# Nanobody design review: a DUF1508 domain-containing protein from Burkholderiales

Target sequence: MIVRFNIDPFEDGQFEYRVTHEGEDLFADAGLSGIEECIAAATDGLGRDAVAAEVAYKGIVSGTYALASLALVSAQIAEHALQTTTAIEEVSHTRDADS

Starting nanobody, numbered sequentially like the target: QVQLQESGGGLVAAGGSLRLSCAASGNVDSIKYRGWYRQAPGKERELVASINVLGATKYADSVKGRFTISRDNAKNTVYLAMASLKPEDTAVYYCAAAKFPLLRGGRPLLDSIDYWGQGTQVTVSS

Predicted starting complex, target first:
Amino acid sequence: MIVRFNIDPFEDGQFEYRVTHEGEDLFADAGLSGIEECIAAATDGLGRDAVAAEVAYKGIVSGTYALASLALVSAQIAEHALQTTTAIEEVSHTRDADS
Amino acid sequence: QVQLQESGGGLVAAGGSLRLSCAASGNVDSIKYRGWYRQAPGKERELVASINVLGATKYADSVKGRFTISRDNAKNTVYLAMASLKPEDTAVYYCAAAKFPLLRGGRPLLDSIDYWGQGTQVTVSS
């Protein structure tokens, strides 16, 4: 089973995640301190039936990772998720300003 | 519509073992979380052990190493194997199920639990 980690800003500089499979919600948590912490906590909720997760930040997918990578390189995955979303938002902002 | 039925409670001497069962019936395909909770007289209901739809398990610190949650998906049943029982484990044990567990600090909010069993008494004598 490949799940998706849907990570979003939450209240007061905190973050939340929802773990989904084929669009169906499986579980969620909130009040986390950052994107990496969301990845770590969501990964802790994966049992033997999950083999990988697709990571999305603010609706923008940055990659699909096996369980070993989620555990071992969570900081790099979080940084890439932030950079990917930031890059997409910069392009969208520039186009709106060029109206 | 899901119904949960606990069984396996009873009186046991300290150091003994019990195995609780929770059979689920009805629209069980919607369930994403199964758990065991307990409530002693005058205390709040607390999480004992849980298992989610992906097979991840969690335990209260007070029962780690002594209790084991497991499931049989063919029977729609979860189990709580309790070993090295202590008088402090005396409580009514409830099984619980949720369609979408909303967590805080890694534990489901009680308000996100959709279904509860009627409870089974566990009494551990000194």

No measurements enter this review; every structure and outcome is a computed prediction.

## 1. K32N/L103Y

Under K32N/L103Y, interaction with the target was predicted to be favoured, and this variant became the best design so far. In CDR1, N32 traded the lysine's salt bridge with target E24 for a hydrogen bond to the backbone of target D25. In CDR3, Y103 kept its backbone bond with target A28, while binder R104 and G105 gained backbone-mediated bonds to target D29 and, for G105, A30. Closer pairing along this strand may explain the gain, but neither mutation was tested alone.

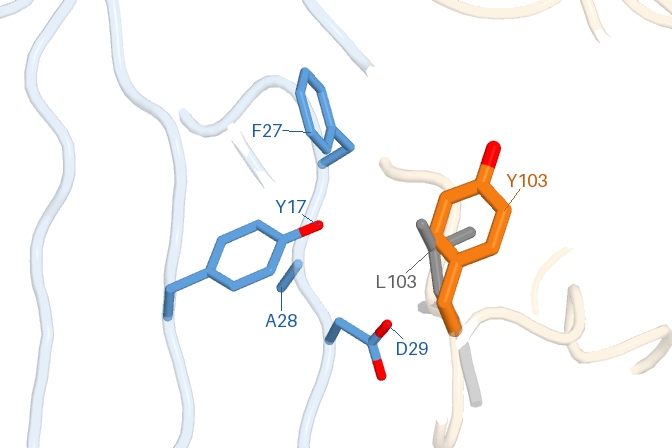
L103Y beside target Y17, F27, A28 and D29, with the old side chain gray, the new one orange and target residues blue. The close-ups each come from a single predicted structure, whose polar contacts are dashed; the text goes by what most predictions agree on, which may be fewer bonds.

## 2. G106K

There was reason to expect that G106K left binding about as strong, and it was set aside. The glycine backbone had hydrogen-bonded to target D29, whereas lysine found no lasting partner. Binder R104 and G105 also lost contacts, perhaps offset by Y103 reaching target F27.

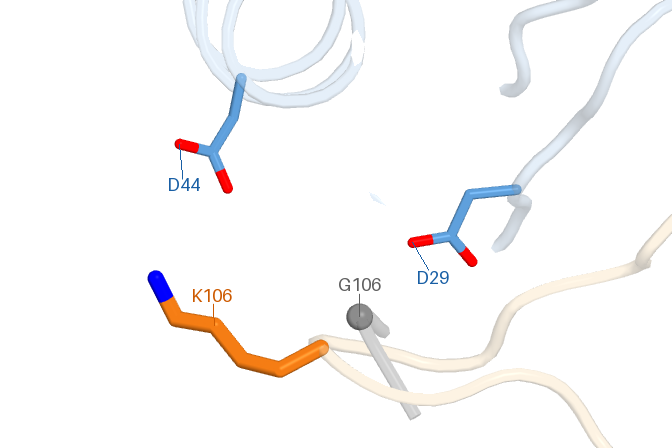
G106K with target D29 and D44.

## 3. L54Y/Y103P

L54Y/Y103P seemed to hurt predicted binding badly and was dropped. The complex could no longer be modelled reliably. In CDR2, L54 had nestled among target M1, V3, L26 and L46, its backbone bonded to the target's G47–D49 loop. Tyrosine might crowd that site, and proline at binder 103 lacks an amide hydrogen for strand pairing, so either could be responsible.

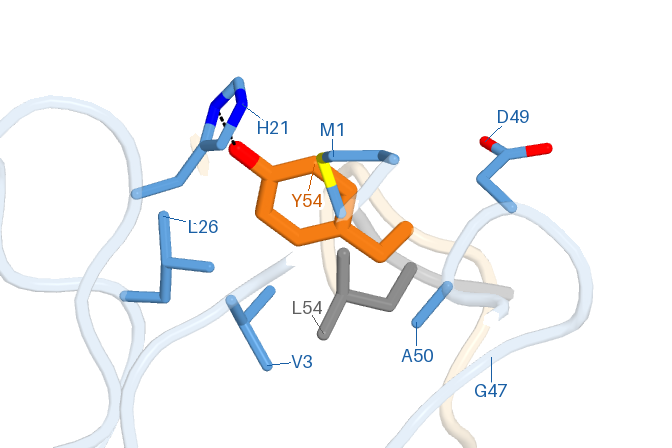
L54Y near target M1, V3, L26 and D49.

## 4. A56V/G105L

With A56V/G105L, the predicted interaction was essentially unaffected, and neither mutation was kept. V56 in CDR2 extended its reach from target G45 to L46, and L105 added contact with target G31 and L32 while keeping its backbone bonds. Binder L54, however, lost its hold on target V3, L26 and G47, which may have cancelled these gains.

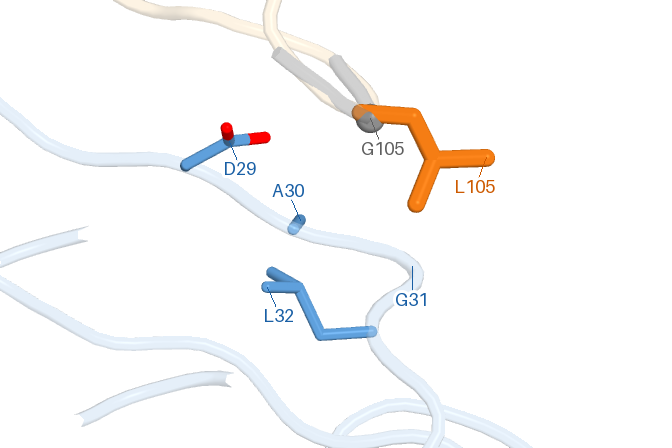
G105L beside target D29, A30, G31 and L32.

## 5. L54K/L102M

L54K/L102M was expected to make binding much weaker and was discarded. No dependable binding geometry emerged. Placing a charge among the nonpolar target side chains around binder 54 was a plausible cause, though the change to CDR3 residue L102, which had only grazed target A28, could have contributed.

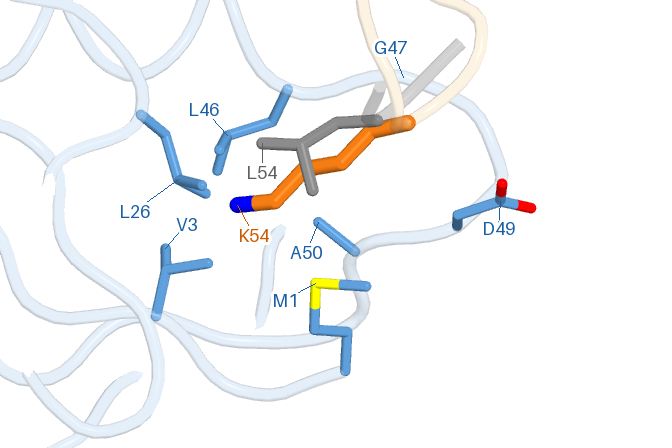
L54K laid onto the earlier design's pose, near target M1, V3, L26 and L46.

## 6. N52K

N52K seemed not to matter for predicted binding and was not retained. This CDR2 position exchanged a hydrogen bond to the backbone of target G45 for side-chain contact with F27 and G45. Binder A56 gained a backbone bond with target L46, but V53 and L54 slipped off target L26, suggesting an even trade.

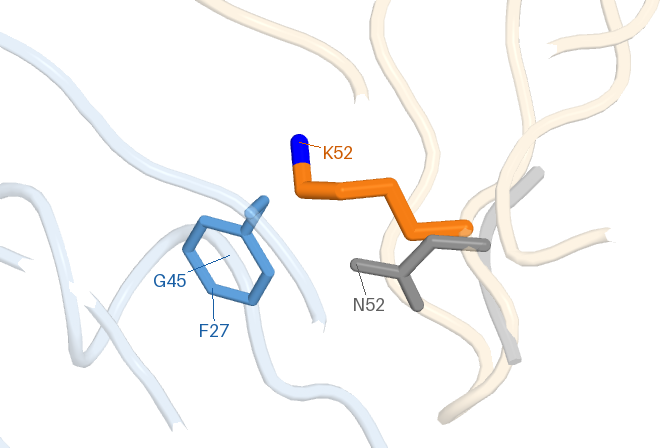
N52K with target F27 and G45.

## 7. L102W

Under L102W, the modelled interaction was strongly disfavoured, so leucine stayed. Tryptophan lay against target A28 and A30, covering more than leucine had, but binder G105 lost its backbone bond with A30. The large ring may have disturbed the loop's fit along the strand.

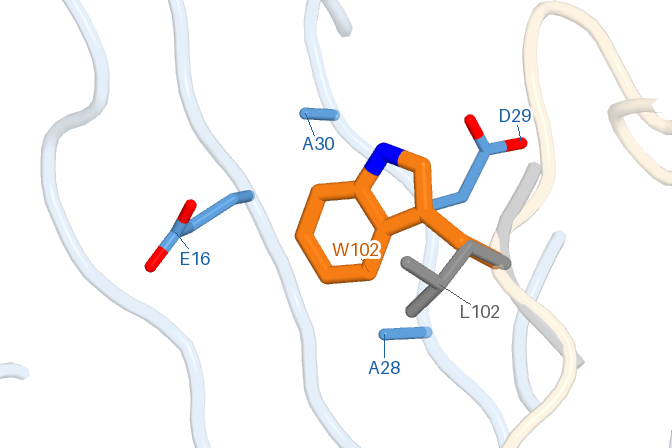
L102W near target E16, A28, D29 and A30.

## 8. L54A

There was reason to expect far weaker binding from L54A, which was rejected. The model found no convincing placement for the nanobody. Alanine could in principle make the same backbone bonds, so the result suggested that leucine's side chain was needed to fill the target's hydrophobic patch.

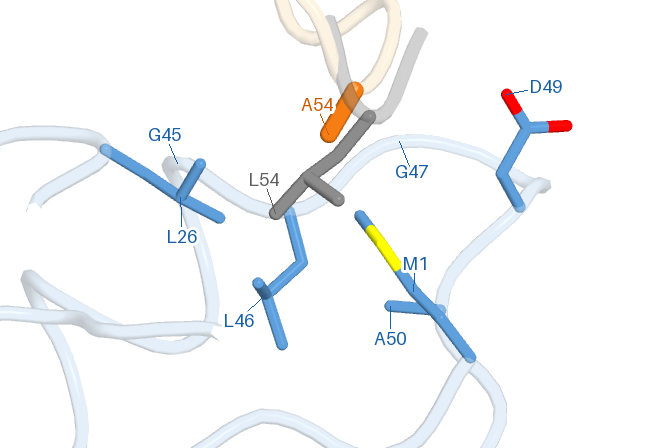
L54A near target M1, L26, L46 and the G47–A50 loop.

## 9. L102G/Y103W

L102G/Y103W appeared very harmful to predicted binding and was not carried forward. The docking became uncertain, leaving no new contacts to read. Glycine might have loosened CDR3, or tryptophan might have fitted poorly where tyrosine had met target A28 and D29; the two effects could not be separated.

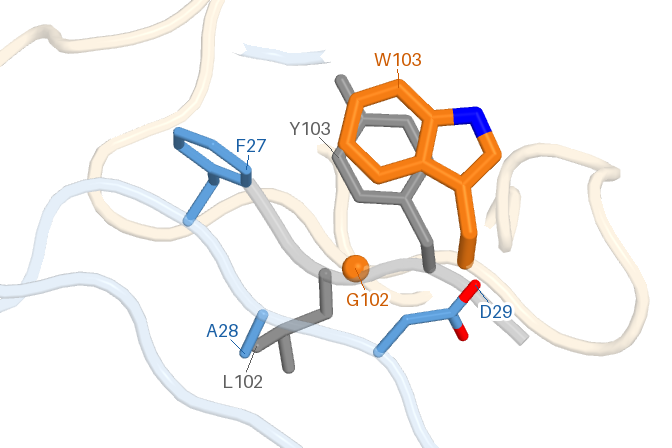
Y103W and L102G beside target F27, A28 and D29.

## 10. V53Y

With V53Y, interaction was predicted to be heavily disfavoured, and valine was kept. Tyrosine preserved this CDR2 position's contact with target L26 and added M1. The contacts alone did not explain the drop, although a ring might intrude on binder L54, which uses both of those residues.

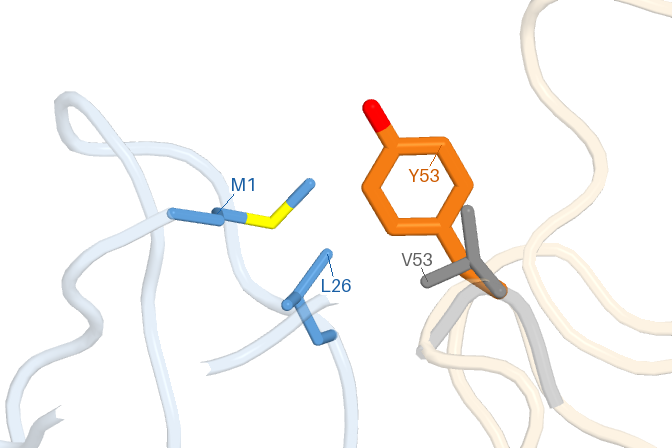
V53Y with target M1 and L26.

## 11. L54Y

L54Y alone was expected to weaken binding greatly and was dropped. Again no trustworthy complex formed, so this mutation was enough to account for variant 3, leaving the effect of Y103P unknown. With smaller, charged and aromatic replacements all faring badly, the target's patch appeared to need leucine's size and nonpolar shape.

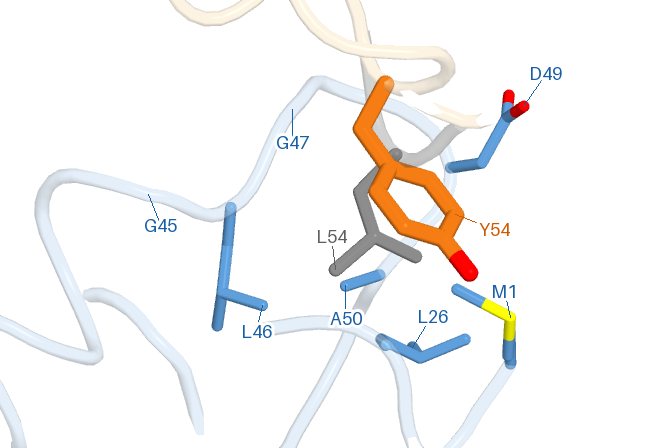
L54Y near target M1, L26, G45, L46 and D49.

## 12. G105R

G105R seemed to help predicted binding and joined K32N/L103Y in the best design so far. Arginine preserved the backbone bonds to target D29 and A30 and added contact with G31. Its positive charge may also suit this acidic target, though no salt bridge appeared. Leucine had reached G31 without a net gain, but only in company with A56V.

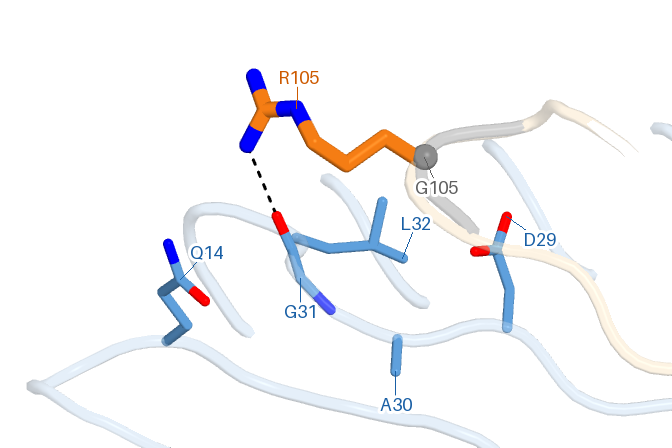
G105R near target Q14, D29, A30, G31 and L32.

## 13. G106A

Under G106A, the computed interaction was disfavoured, so glycine remained. The backbone bond to target D29 survived, and the contacts offered no explanation. Since lysine had been tolerated here in an earlier design, a strict need for glycine could not be inferred.

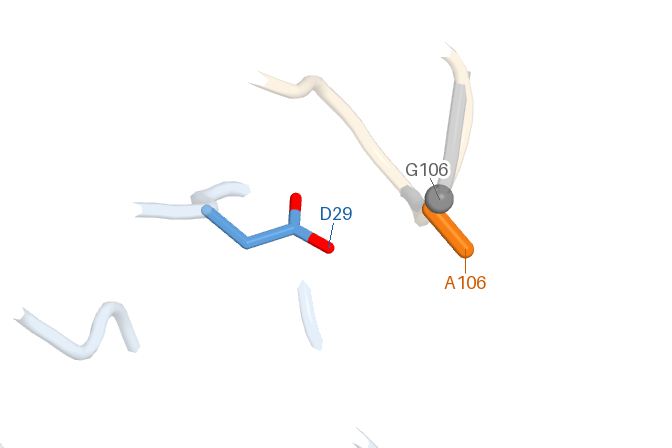
G106A beside target D29.

## 14. L102I/Y103R

There was reason to expect that L102I/Y103R made binding weaker, and it was set aside. I102, like leucine, only brushed target A28. R103 kept the backbone bond with A28 but lacked the one to target A30 that Y103 had by then acquired. That loss may have outweighed a new salt bridge between binder K58 and target D44, though neither mutation could be singled out.

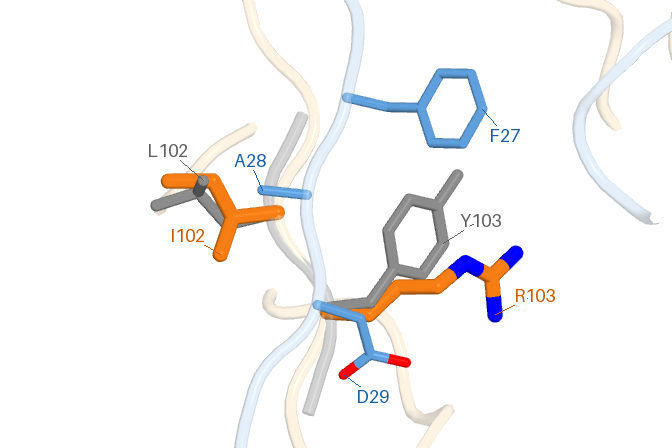
Y103R and L102I beside target F27, A28 and D29.

## 15. P101I

P101I appeared to benefit predicted binding and was added to the best design so far. Like proline, isoleucine rested against target F27 and bonded through its backbone with A28. Binder Y103 gained contact with A28, while N32 lost its bond to target D25. A β-branched residue favours an extended backbone, which may have helped CDR3 settle along the strand.

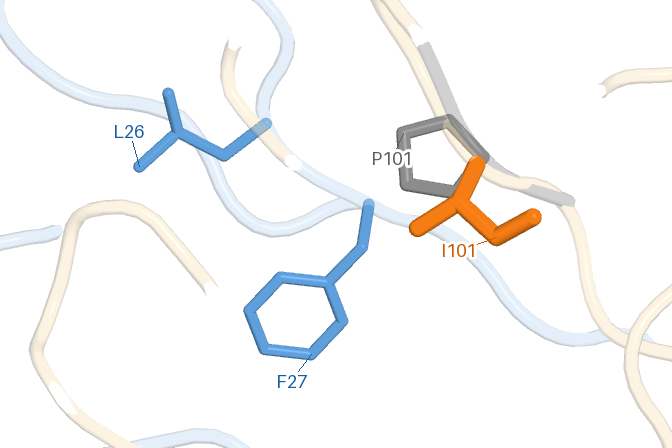
P101I with target L26 and F27.

## 16. N52Y

With N52Y, the predicted interaction was sharply disfavoured, and asparagine stayed. Tyrosine touched target F27 but gave up G45. Binder V53 lost target L26, and L54 lost V3 and L46. Lysine had also forfeited the hydrogen bond, at little cost, so the likelier problem was a rigid ring shifting CDR2 without compensating backbone contacts.

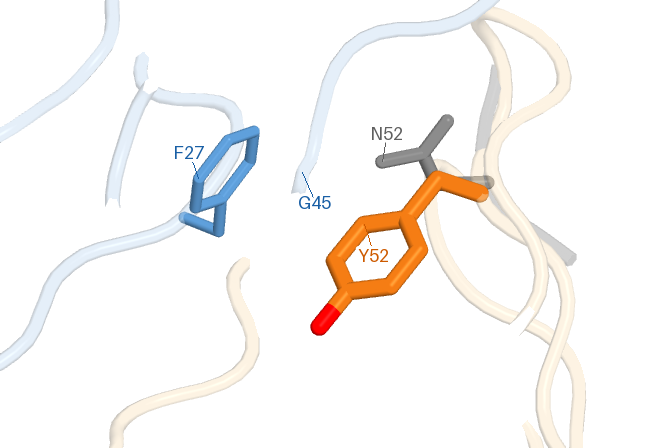
N52Y with target F27 and G45.

## 17. R105K

R105K was expected to make binding neither stronger nor weaker, so arginine was retained. Lysine reproduced the backbone bonds to target D29 and A30 and the contact with G31, suggesting that either long, basic side chain would serve.

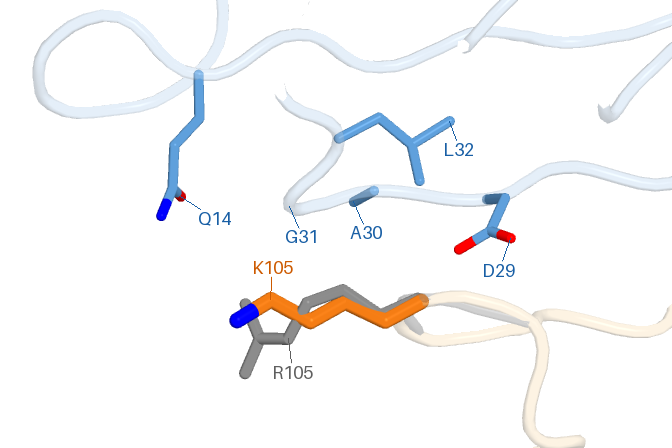
R105K near target Q14, D29, A30, G31 and L32.

## The final design and what the target wants

The best design overall carried K32N/P101I/L103Y/G105R. It was predicted to bind far better than the starting nanobody, with a confidently modelled interface.

Final sequence: QVQLQESGGGLVAAGGSLRLSCAASGNVDSINYRGWYRQAPGKERELVASINVLGATKYADSVKGRFTISRDNAKNTVYLAMASLKPEDTAVYYCAAAKFILYRRGRPLLDSIDYWGQGTQVTVSS

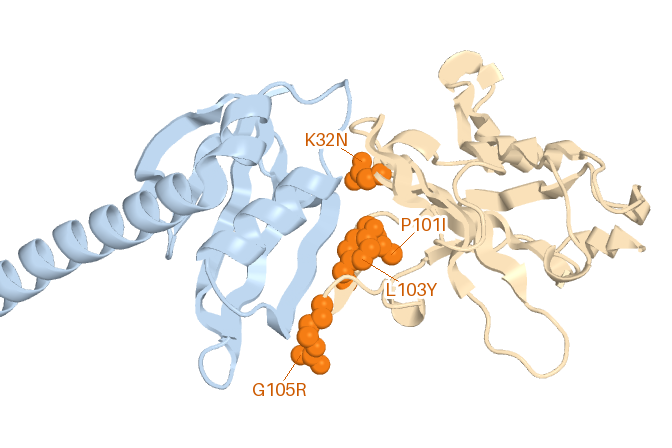
The whole final complex, with the target pale blue, the binder pale orange and side chains that differ from the start as orange spheres.

The predictions favour a binder that holds two neighbouring sites. At the first, CDR2 should place L54 among target M1, V3, L26, L46 and A50, with its backbone bonded to G47–D49. Compact neighbours suit it: V53 against target L26 and N52 bonded to target G45. Framework R71 adds a salt bridge with target D49, though it was never varied.

At the second, CDR3 should pair its backbone with target A28–A30. Binder F100, also untested, covers target R18 and D25–A28. The predictions favour isoleucine over proline at binder 101 and a long basic residue at 105, with L102 and G106 left in place. Y103 and the CDR1 residue N32, which ended up against target E24 and L26, are supported only as a pair.

The predictions argue against replacing binder L54, against large aromatic rings at binder 52, 53 and 102, and against alanine at 106. Extra side-chain contact was often of no predicted benefit, particularly when it came at the expense of the leucine anchor or the strand pairing.